Biochemist: The target is monomethylamine corrinoid protein 2 (mtmC2): MTNTEIFNKLTNAIVTQDIAGCAKLTQEALDAGISPLDIITKGLSPGMKIIGDKFEAAEIFLPQIMMSGKAMSSAMEILTPELEKTKVEGEEGTGLAITFVAEGDIHDIGHRLVTTMLGANGFDILDLGVDVLNETVIEEAAKRKGQKIILVGSALMTTSMLGQKDLMDRLREENLRDSVKCMFGGAPVSDKWIDEIGADATAENAAEAAKVALNVMK

The starting antibody Fv, numbered sequentially along each chain, is: VH: QVQLVESGGGVVQPGRSLRLSCAASGFTFSNYGMHWVRQAPGKGLEWVAVISFTGRYKYSVDSVKGRFTISRDNSKNTLFLQMNSLRAEDTAVYYCARHYDYSGYFDYWGQGTTVTVSS VL: QSVLTQPPSVSAAPGQKVTISCSGSSSNIGKNYVSWYQQLPGTAPKLLIYDNNKRPSGIPDRFSGSKSGTSTTLGITGLQTGDEADYYCGAWDSSLSAWVFGGGTKLTVL

Folding the sequences together gives this model.
Amino acid sequence: MTNTEIFNKLTNAIVTQDIAGCAKLTQEALDAGISPLDIITKGLSPGMKIIGDKFEAAEIFLPQIMMSGKAMSSAMEILTPELEKTKVEGEEGTGLAITFVAEGDIHDIGHRLVTTMLGANGFDILDLGVDVLNETVIEEAAKRKGQKIILVGSALMTTSMLGQKDLMDRLREENLRDSVKCMFGGAPVSDKWIDEIGADATAENAAEAAKVALNVMK
Amino acid sequence: QVQLVESGGGVVQPGRSLRLSCAASGFTFSNYGMHWVRQAPGKGLEWVAVISFTGRYKYSVDSVKGRFTISRDNSKNTLFLQMNSLRAEDTAVYYCARHYDYSGYFDYWGQGTTVTVSS
Amino acid sequence: QSVLTQPPSVSAAPGQKVTISCSGSSSNIGKNYVSWYQQLPGTAPKLLIYDNNKRPSGIPDRFSGSKSGTSTTLGITGLQTGDEADYYCGAWDSSLSAWVFGGGTKLTVL
């Protein structure tokens, strides 16, 4: 099976909620020598984008996106140890990652994976959870002014992204923008969007997010 | 400890309405999806409905679609099931259940509240 | 008519072991992870096994789960009178867009 065939099958397993097949294909991809990052970026993440688009278009409903999330999570359970083999334990002063899901409750799987990877890469973690108001994020950042802080938010749907712009606007209004780094991710988030709202970075997946966060906090 | 306590059951006539509540404690309620599962007398378990963490997204089994509405109030740690146009086949013990992760299992259950629909 | 098929009952003496089978299809057990629930008489269900073979904290290792193809099995060793209960398998079904359960198996400990 070619690498392209493996990636297409991984994508389809996410889109069709094939949890056992997704885990099996992930292990097969590793055994074929495909890097964990390529498996995520070329196979798994495209599936999550498709499922997010279908959910937004009302072609699928809550249970299907929940089970696609489980398929992604099962693959990440296999891939996380492989990603950890290449990382260096974080040095003192790496910083605090404040992680949250702004408005979308269907984004929790990505949030949990990002939070886990950040912690595994040496960040201190303040996990605010889901359904987090921008006011709460601002309050936690303001309490800790002077610390090395990265705010890490995620979105799966385009409608969830509007809260990211509001957060950036409010950070500027509260004179906190220069006190924190801001990273936003999720399937609909792009480099163009990050530039438009004036945030610091984006990443396509949880593994990449940890690397990008470390670089941003240098 | 996680606790889920259902209430609002009772005896009602067909076509009437009931509203069930489930009071949650011992965990951060807003971080979990919630479900209703029912059990008719002497029968097995039947999944009824699911609601997302914020309550924005909901889905229910076909047999109750359009009649039952799941909802939640995260400020009060409470899950609800509004049951309209009740039928005899809706007679059951109704359990609220917590969804750990997005997986297909329910890690904590309440003790249930009984709904009897009869003339 | 349960989507997942379980024997209606099993029995064994204290100290023995039993297995409880659960048969499904490619749209549920074949694709998805399975769970098992214990329902003691007059009580709510309690999670016993998740993700095919994992035990929550507080469930003793004499309870075990396995999955093969479209079937799953709950194993119980060292039976105790307190194990007398109804046991249900459960899984997501992608064709029905619903969580589905077996019809339940009544375990009698004689």

Structural biologist: Every structure here is a model, and every verdict on binding is predicted from it rather than measured.

Biochemist: With H: and L: marking heavy and light chains, and target residues unprefixed, what do H:Thr54Ser and H:Tyr57Leu do? The threonine hydrogen-bonds to Asp105 and contacts Asp131; the tyrosine lies against Phe55, Leu62, Asp105 and Ile106.

Structural biologist: Predicted affinity falls. No reliable pose emerges, so lost packing from shrinking both CDR-H2 residues is only a guess.

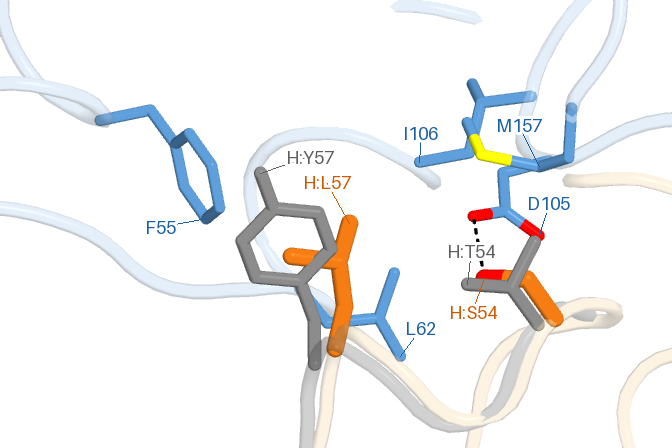
H:Thr54Ser and H:Tyr57Leu near Phe55, Leu62 and Asp105, with the old binder overlaid on the new pose, old side chains gray, new ones orange and target residues blue. Only one of the repeated predictions is pictured each time, with dashes for its possible hydrogen bonds; the text goes by what most predictions agree on, which may be fewer bonds.

Biochemist: What about H:Thr54His, at that Asp105 contact, with L:Ser35Tyr, whose CDR-L1 serine has no steady partner?

Structural biologist: Predicted affinity falls sharply. The binder cannot be placed confidently, and neither mutation can be blamed individually.

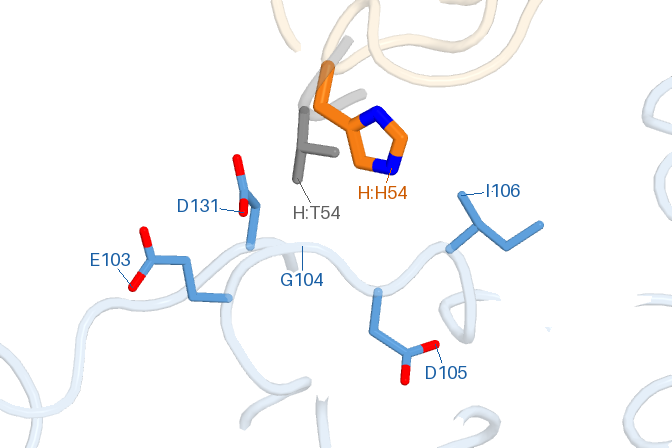
H:Thr54His with Asp105 and Asp131.

Biochemist: And H:Thr54Lys, H:Arg56Ser and H:His99Phe? Besides the threonine's Asp105 bonds, these involve the arginine's salt bridge to Glu103 and the CDR-H3 histidine's contact with Met66.

Structural biologist: There is a large fall in predicted affinity. Removing polar partners of two acidic residues could be costly, but the pose is too uncertain to tell.

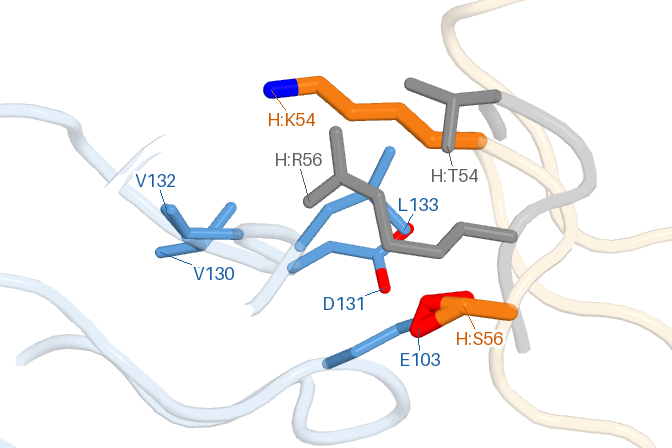
H:Thr54Lys and H:Arg56Ser near Glu103 and Asp131, old binder overlaid on the new pose.

Biochemist: Suppose H:Thr54Ser, beside Asp105, joins H:Ser103Gly and H:Gly104Tyr? Both CDR-H3 residues graze Met67, and the serine also brushes Lys70.

Structural biologist: Predicted affinity probably falls, with no dependable geometry to explain why. The starting design remains the incumbent.

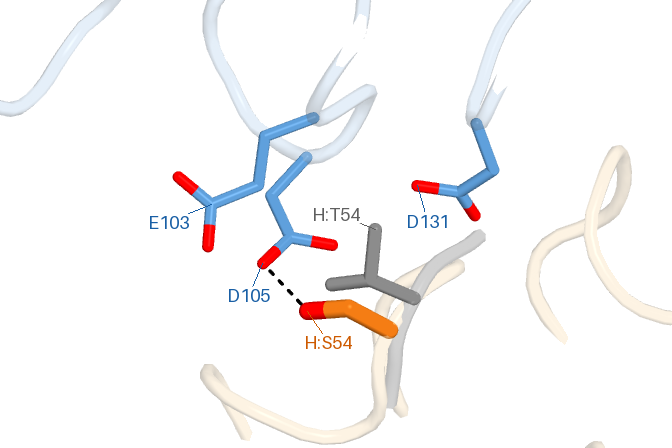
H:Thr54Ser with Glu103, Asp105 and Asp131.

Biochemist: How does H:Asn31Arg fare? This CDR-H1 asparagine just reaches Val130.

Structural biologist: Predicted affinity rises, and this variant becomes the incumbent. The arginine lightly touches Gly129 and Val130, while H:Phe53 gains contact with Gly104. A long, positive side chain may suit this acidic neighborhood, although it forms no salt bridge.

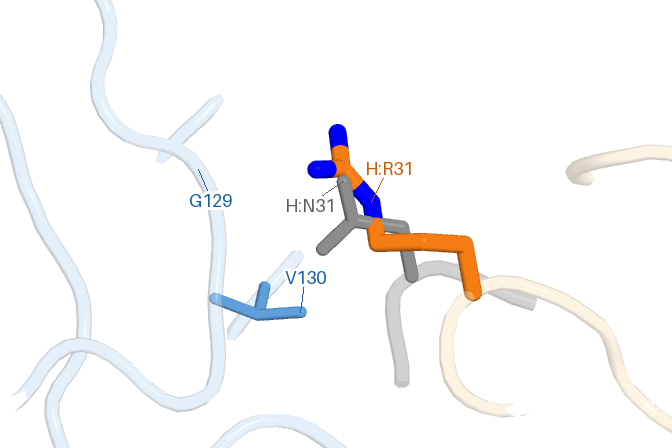
H:Asn31Arg with Gly129 and Val130.

Biochemist: Now take H:Gly33Val, H:Thr54His, H:Arg56Ser and H:His99Tyr. The CDR-H1 glycine has no steady contact, the threonine bonds to Asp105, the arginine meets Glu103 and Met157, and the histidine touches Met66.

Structural biologist: Predicted affinity holds about level, so the incumbent stays. H:Val33 reaches Met66, H:Tyr99 covers Met66 and Met67, and H:His54 hydrogen-bonds to Asp131. However, the Glu103 salt bridge disappears, as does H:Ser52's bond to Asp105. Gains and losses may cancel.

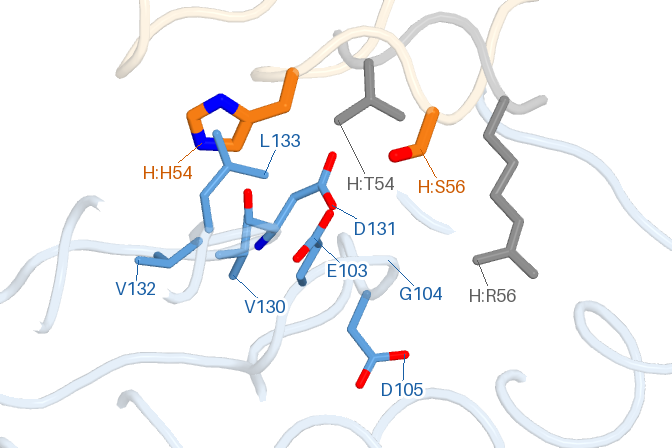
H:Thr54His and H:Arg56Ser with Glu103, Asp105 and Asp131.

Biochemist: What happens with H:Arg31Asn, H:Thr54Ser and H:His99Phe? The arginine skims Gly129 and Val130, the threonine holds Asp105, and the histidine meets Met66.

Structural biologist: Predicted affinity falls steeply, leaving no trustworthy pose. Undoing the helpful arginine plausibly contributes, but the mutations cannot be separated.

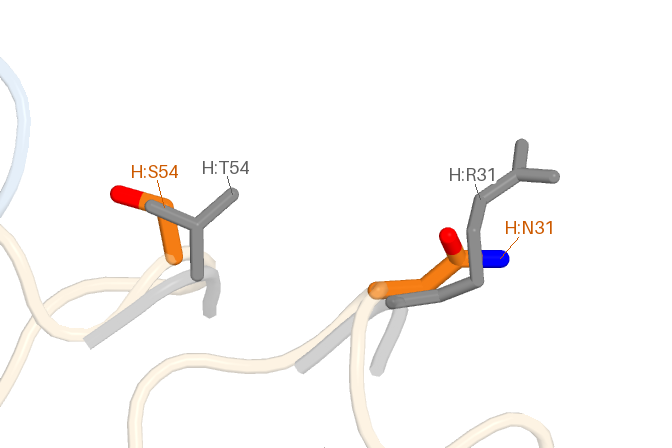
H:Thr54Ser and H:Arg31Asn, old binder overlaid on the new pose, with no target residue near enough to draw.

Biochemist: And H:Arg31Asn and H:Thr54Ser, at those same contacts, with H:Gly33Ala at the unengaged glycine?

Structural biologist: This variant's predicted affinity falls. H:Ser54 keeps the hydrogen bonds to Asp105 but loses the packing, while H:Asn31 only grazes Val130 and H:Ala33 scarcely reaches Met66. Threonine's methyl group, arginine's reach or both may be missed.

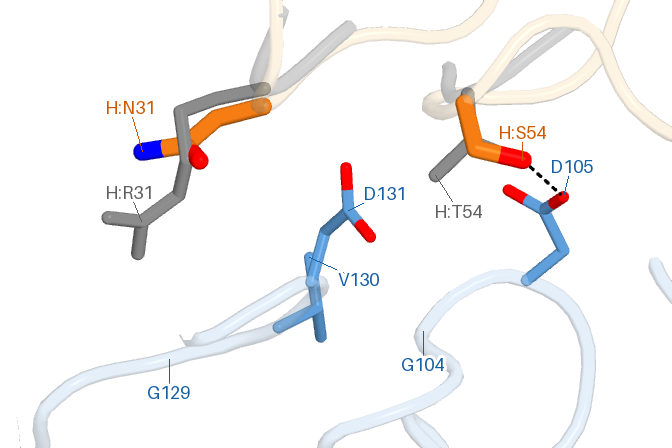
H:Thr54Ser and H:Arg31Asn with Asp105, Gly129 and Val130.

Biochemist: What does H:His99Tyr do alone, replacing the ring against Met66?

Structural biologist: Predicted affinity is essentially unchanged, and the incumbent stands. Tyrosine also rests on Met66, so either ring seems adequate. Elsewhere, H:Arg31 gains hydrogen bonds to the Leu128 and Val130 backbones, while H:Thr54 loses part of its contact with Asp105.

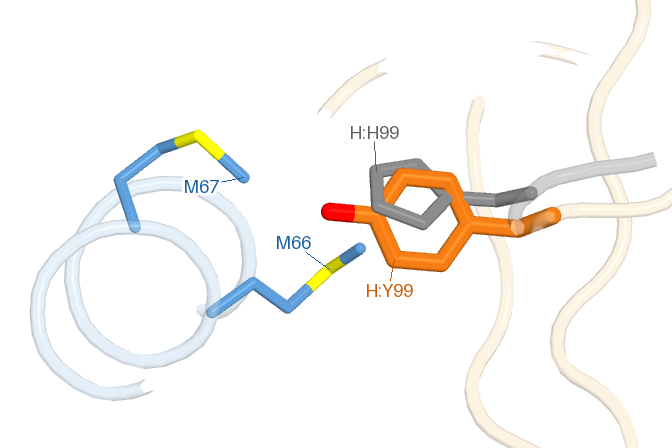
H:His99Tyr with Met66 and Met67.

Biochemist: Consider H:Arg31Asn, H:Thr54Ser and H:Gly104Ala. The arginine brushes Gly129 and Val130, the threonine bonds to Asp105, and the glycine grazes Met67.

Structural biologist: A fall in affinity is predicted. Alanine still only skims Met67, asparagine just reaches Val130, and serine bonds to Asp105 without packing. Apparently the alanine does not make up for shortening the other two.

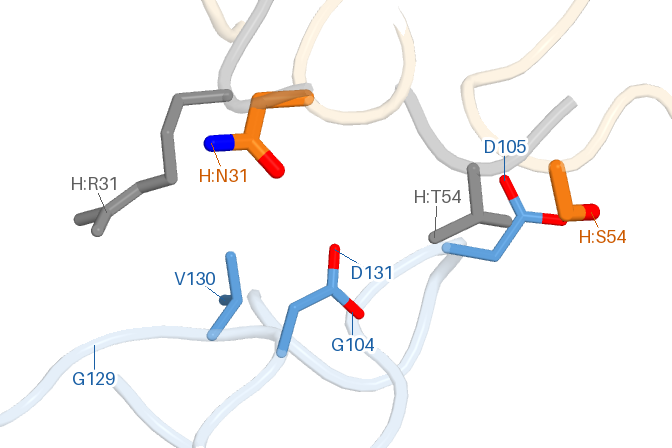
H:Thr54Ser and H:Arg31Asn with Asp105, Val130 and Asp131.

Biochemist: How about H:Gly33Val, H:Thr54His, H:His99Tyr and L:Ser35Tyr? The glycine and serine lack steady partners; the threonine engages Asp105, and the histidine Met66.

Structural biologist: Predicted affinity rises, and all four join H:Arg31 in the incumbent. H:Val33 and H:Tyr99 press against Met66, H:His54 meets Asp131, and L:Tyr35 grazes Lys70, which gains a hydrogen bond from H:Ser103's backbone. Enclosing the hydrophobic methionine may help. The earlier variant with these heavy-chain mutations only broke even, so keeping H:Arg56, adding L:Tyr35 or both probably matter. Context counts too: H:Thr54His and L:Ser35Tyr fared very poorly as a pair in the starting design.

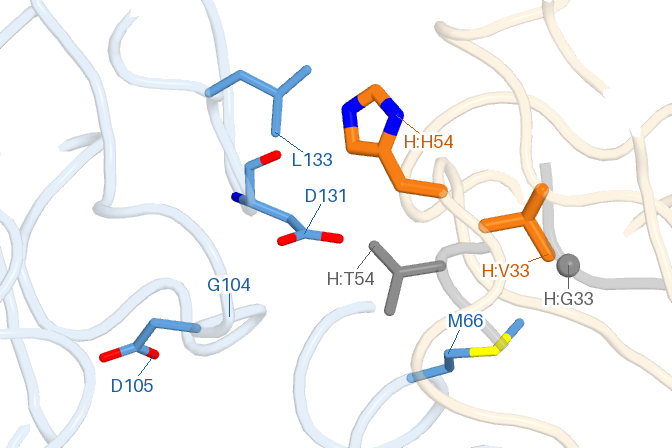
H:Thr54His and H:Gly33Val with Met66, Asp105 and Asp131.

Biochemist: What follows from H:Ser30Arg, H:Val33Ala and H:Gly104Ala? The CDR-H1 serine has no stable contact, the valine sits against Met66, and the glycine brushes Met67 and Lys70.

Structural biologist: Predicted affinity falls. H:Arg30 skims Val130 and Asp131, H:Ala104 meets Lys70, and CDR-H2 gains contacts with Ile106. But H:Ala33 hardly reaches Met66, and H:Ser103's bond to Lys70 goes. Those losses may outweigh the new packing, though no mutation is isolated.

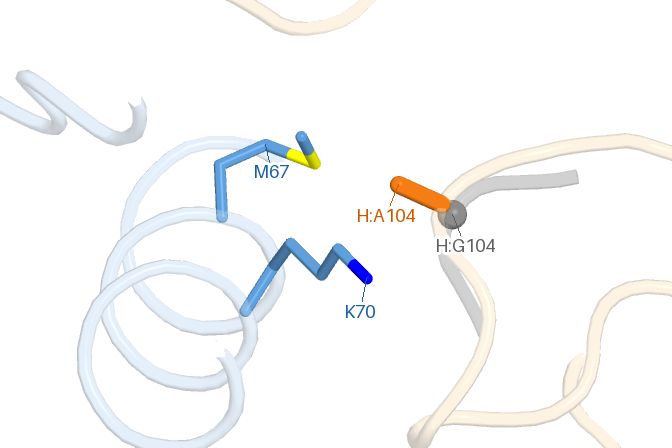
H:Gly104Ala with Met67 and Lys70.

Biochemist: And L:Trp92Tyr, in CDR-L3, where tryptophan lies against Pro63 and Met67?

Structural biologist: Affinity is predicted to rise, making this the incumbent. Tyrosine keeps both contacts, and L:Lys31 gains a hydrogen bond to Thr16's backbone. L:Asp51 no longer sits close to the like-charged Glu77, although H:Asp101 loses its salt bridge to Arg112. The smaller ring may let the light chain settle more comfortably.

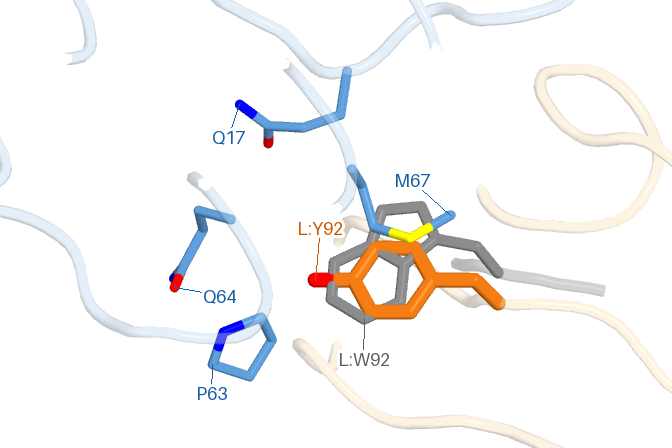
L:Trp92Tyr with Pro63, Gln64 and Met67.

Biochemist: What of H:Tyr99Ile, where the tyrosine rests on Met66?

Structural biologist: Predicted affinity falls, so tyrosine stays. Isoleucine makes only glancing contact with Met66, and the Thr16 bond is lost. Salt bridges gained from H:Asp101 to Lys70 and Arg112 do not compensate. A flat ring probably covers methionine better than a shorter, branched side chain.

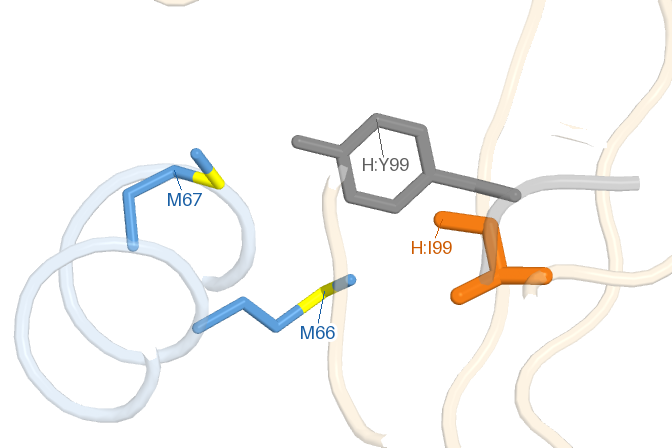
H:Tyr99Ile with Met66 and Met67.

Biochemist: Which design is best overall?

Structural biologist: The one carrying H:Asn31Arg, H:Gly33Val, H:Thr54His, H:His99Tyr, L:Ser35Tyr and L:Trp92Tyr. Its predicted affinity is far above the starting design's, with moderate confidence in the interface.

Its sequence is: VH: QVQLVESGGGVVQPGRSLRLSCAASGFTFSRYVMHWVRQAPGKGLEWVAVISFHGRYKYSVDSVKGRFTISRDNSKNTLFLQMNSLRAEDTAVYYCARYYDYSGYFDYWGQGTTVTVSS VL: QSVLTQPPSVSAAPGQKVTISCSGSSSNIGKNYVYWYQQLPGTAPKLLIYDNNKRPSGIPDRFSGSKSGTSTTLGITGLQTGDEADYYCGAYDSSLSAWVFGGGTKLTVL

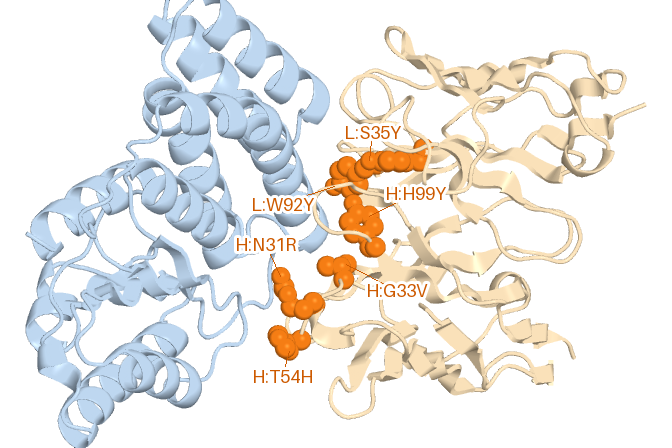
The whole final complex, target pale blue and binder pale orange, with side chains that differ from the start as orange spheres.

Biochemist: So what does this target want from a binder?

Structural biologist: The predictions favor hydrophobic and aromatic cover for its helical Leu62, Pro63, Met66 and Met67. H:Val33, H:Val50, H:Tyr99 and L:Trp99 surround Met66, L:Tyr92 covers Pro63 and Met67, and H:Tyr57 and H:Tyr59 extend the patch to Phe55 and Phe61.

Around it, they favor arginine at H:31 beside Val130, and the best design has hydrogen-bonding partners: H:His54 for Asp131, H:Tyr102 for Asp108, L:Ser97 for Gln64, and L:Lys31 for the Thr16, Ile19 and Ala20 backbones. Only H:Asn31Arg and L:Trp92Tyr show gains alone; the other mutations succeed as a group.

They disfavor isoleucine at H:99. Variants with phenylalanine there, alanine at H:33, serine or lysine at H:54, or anything larger than glycine at H:104 also lose, though always alongside other mutations, so those warnings are less certain.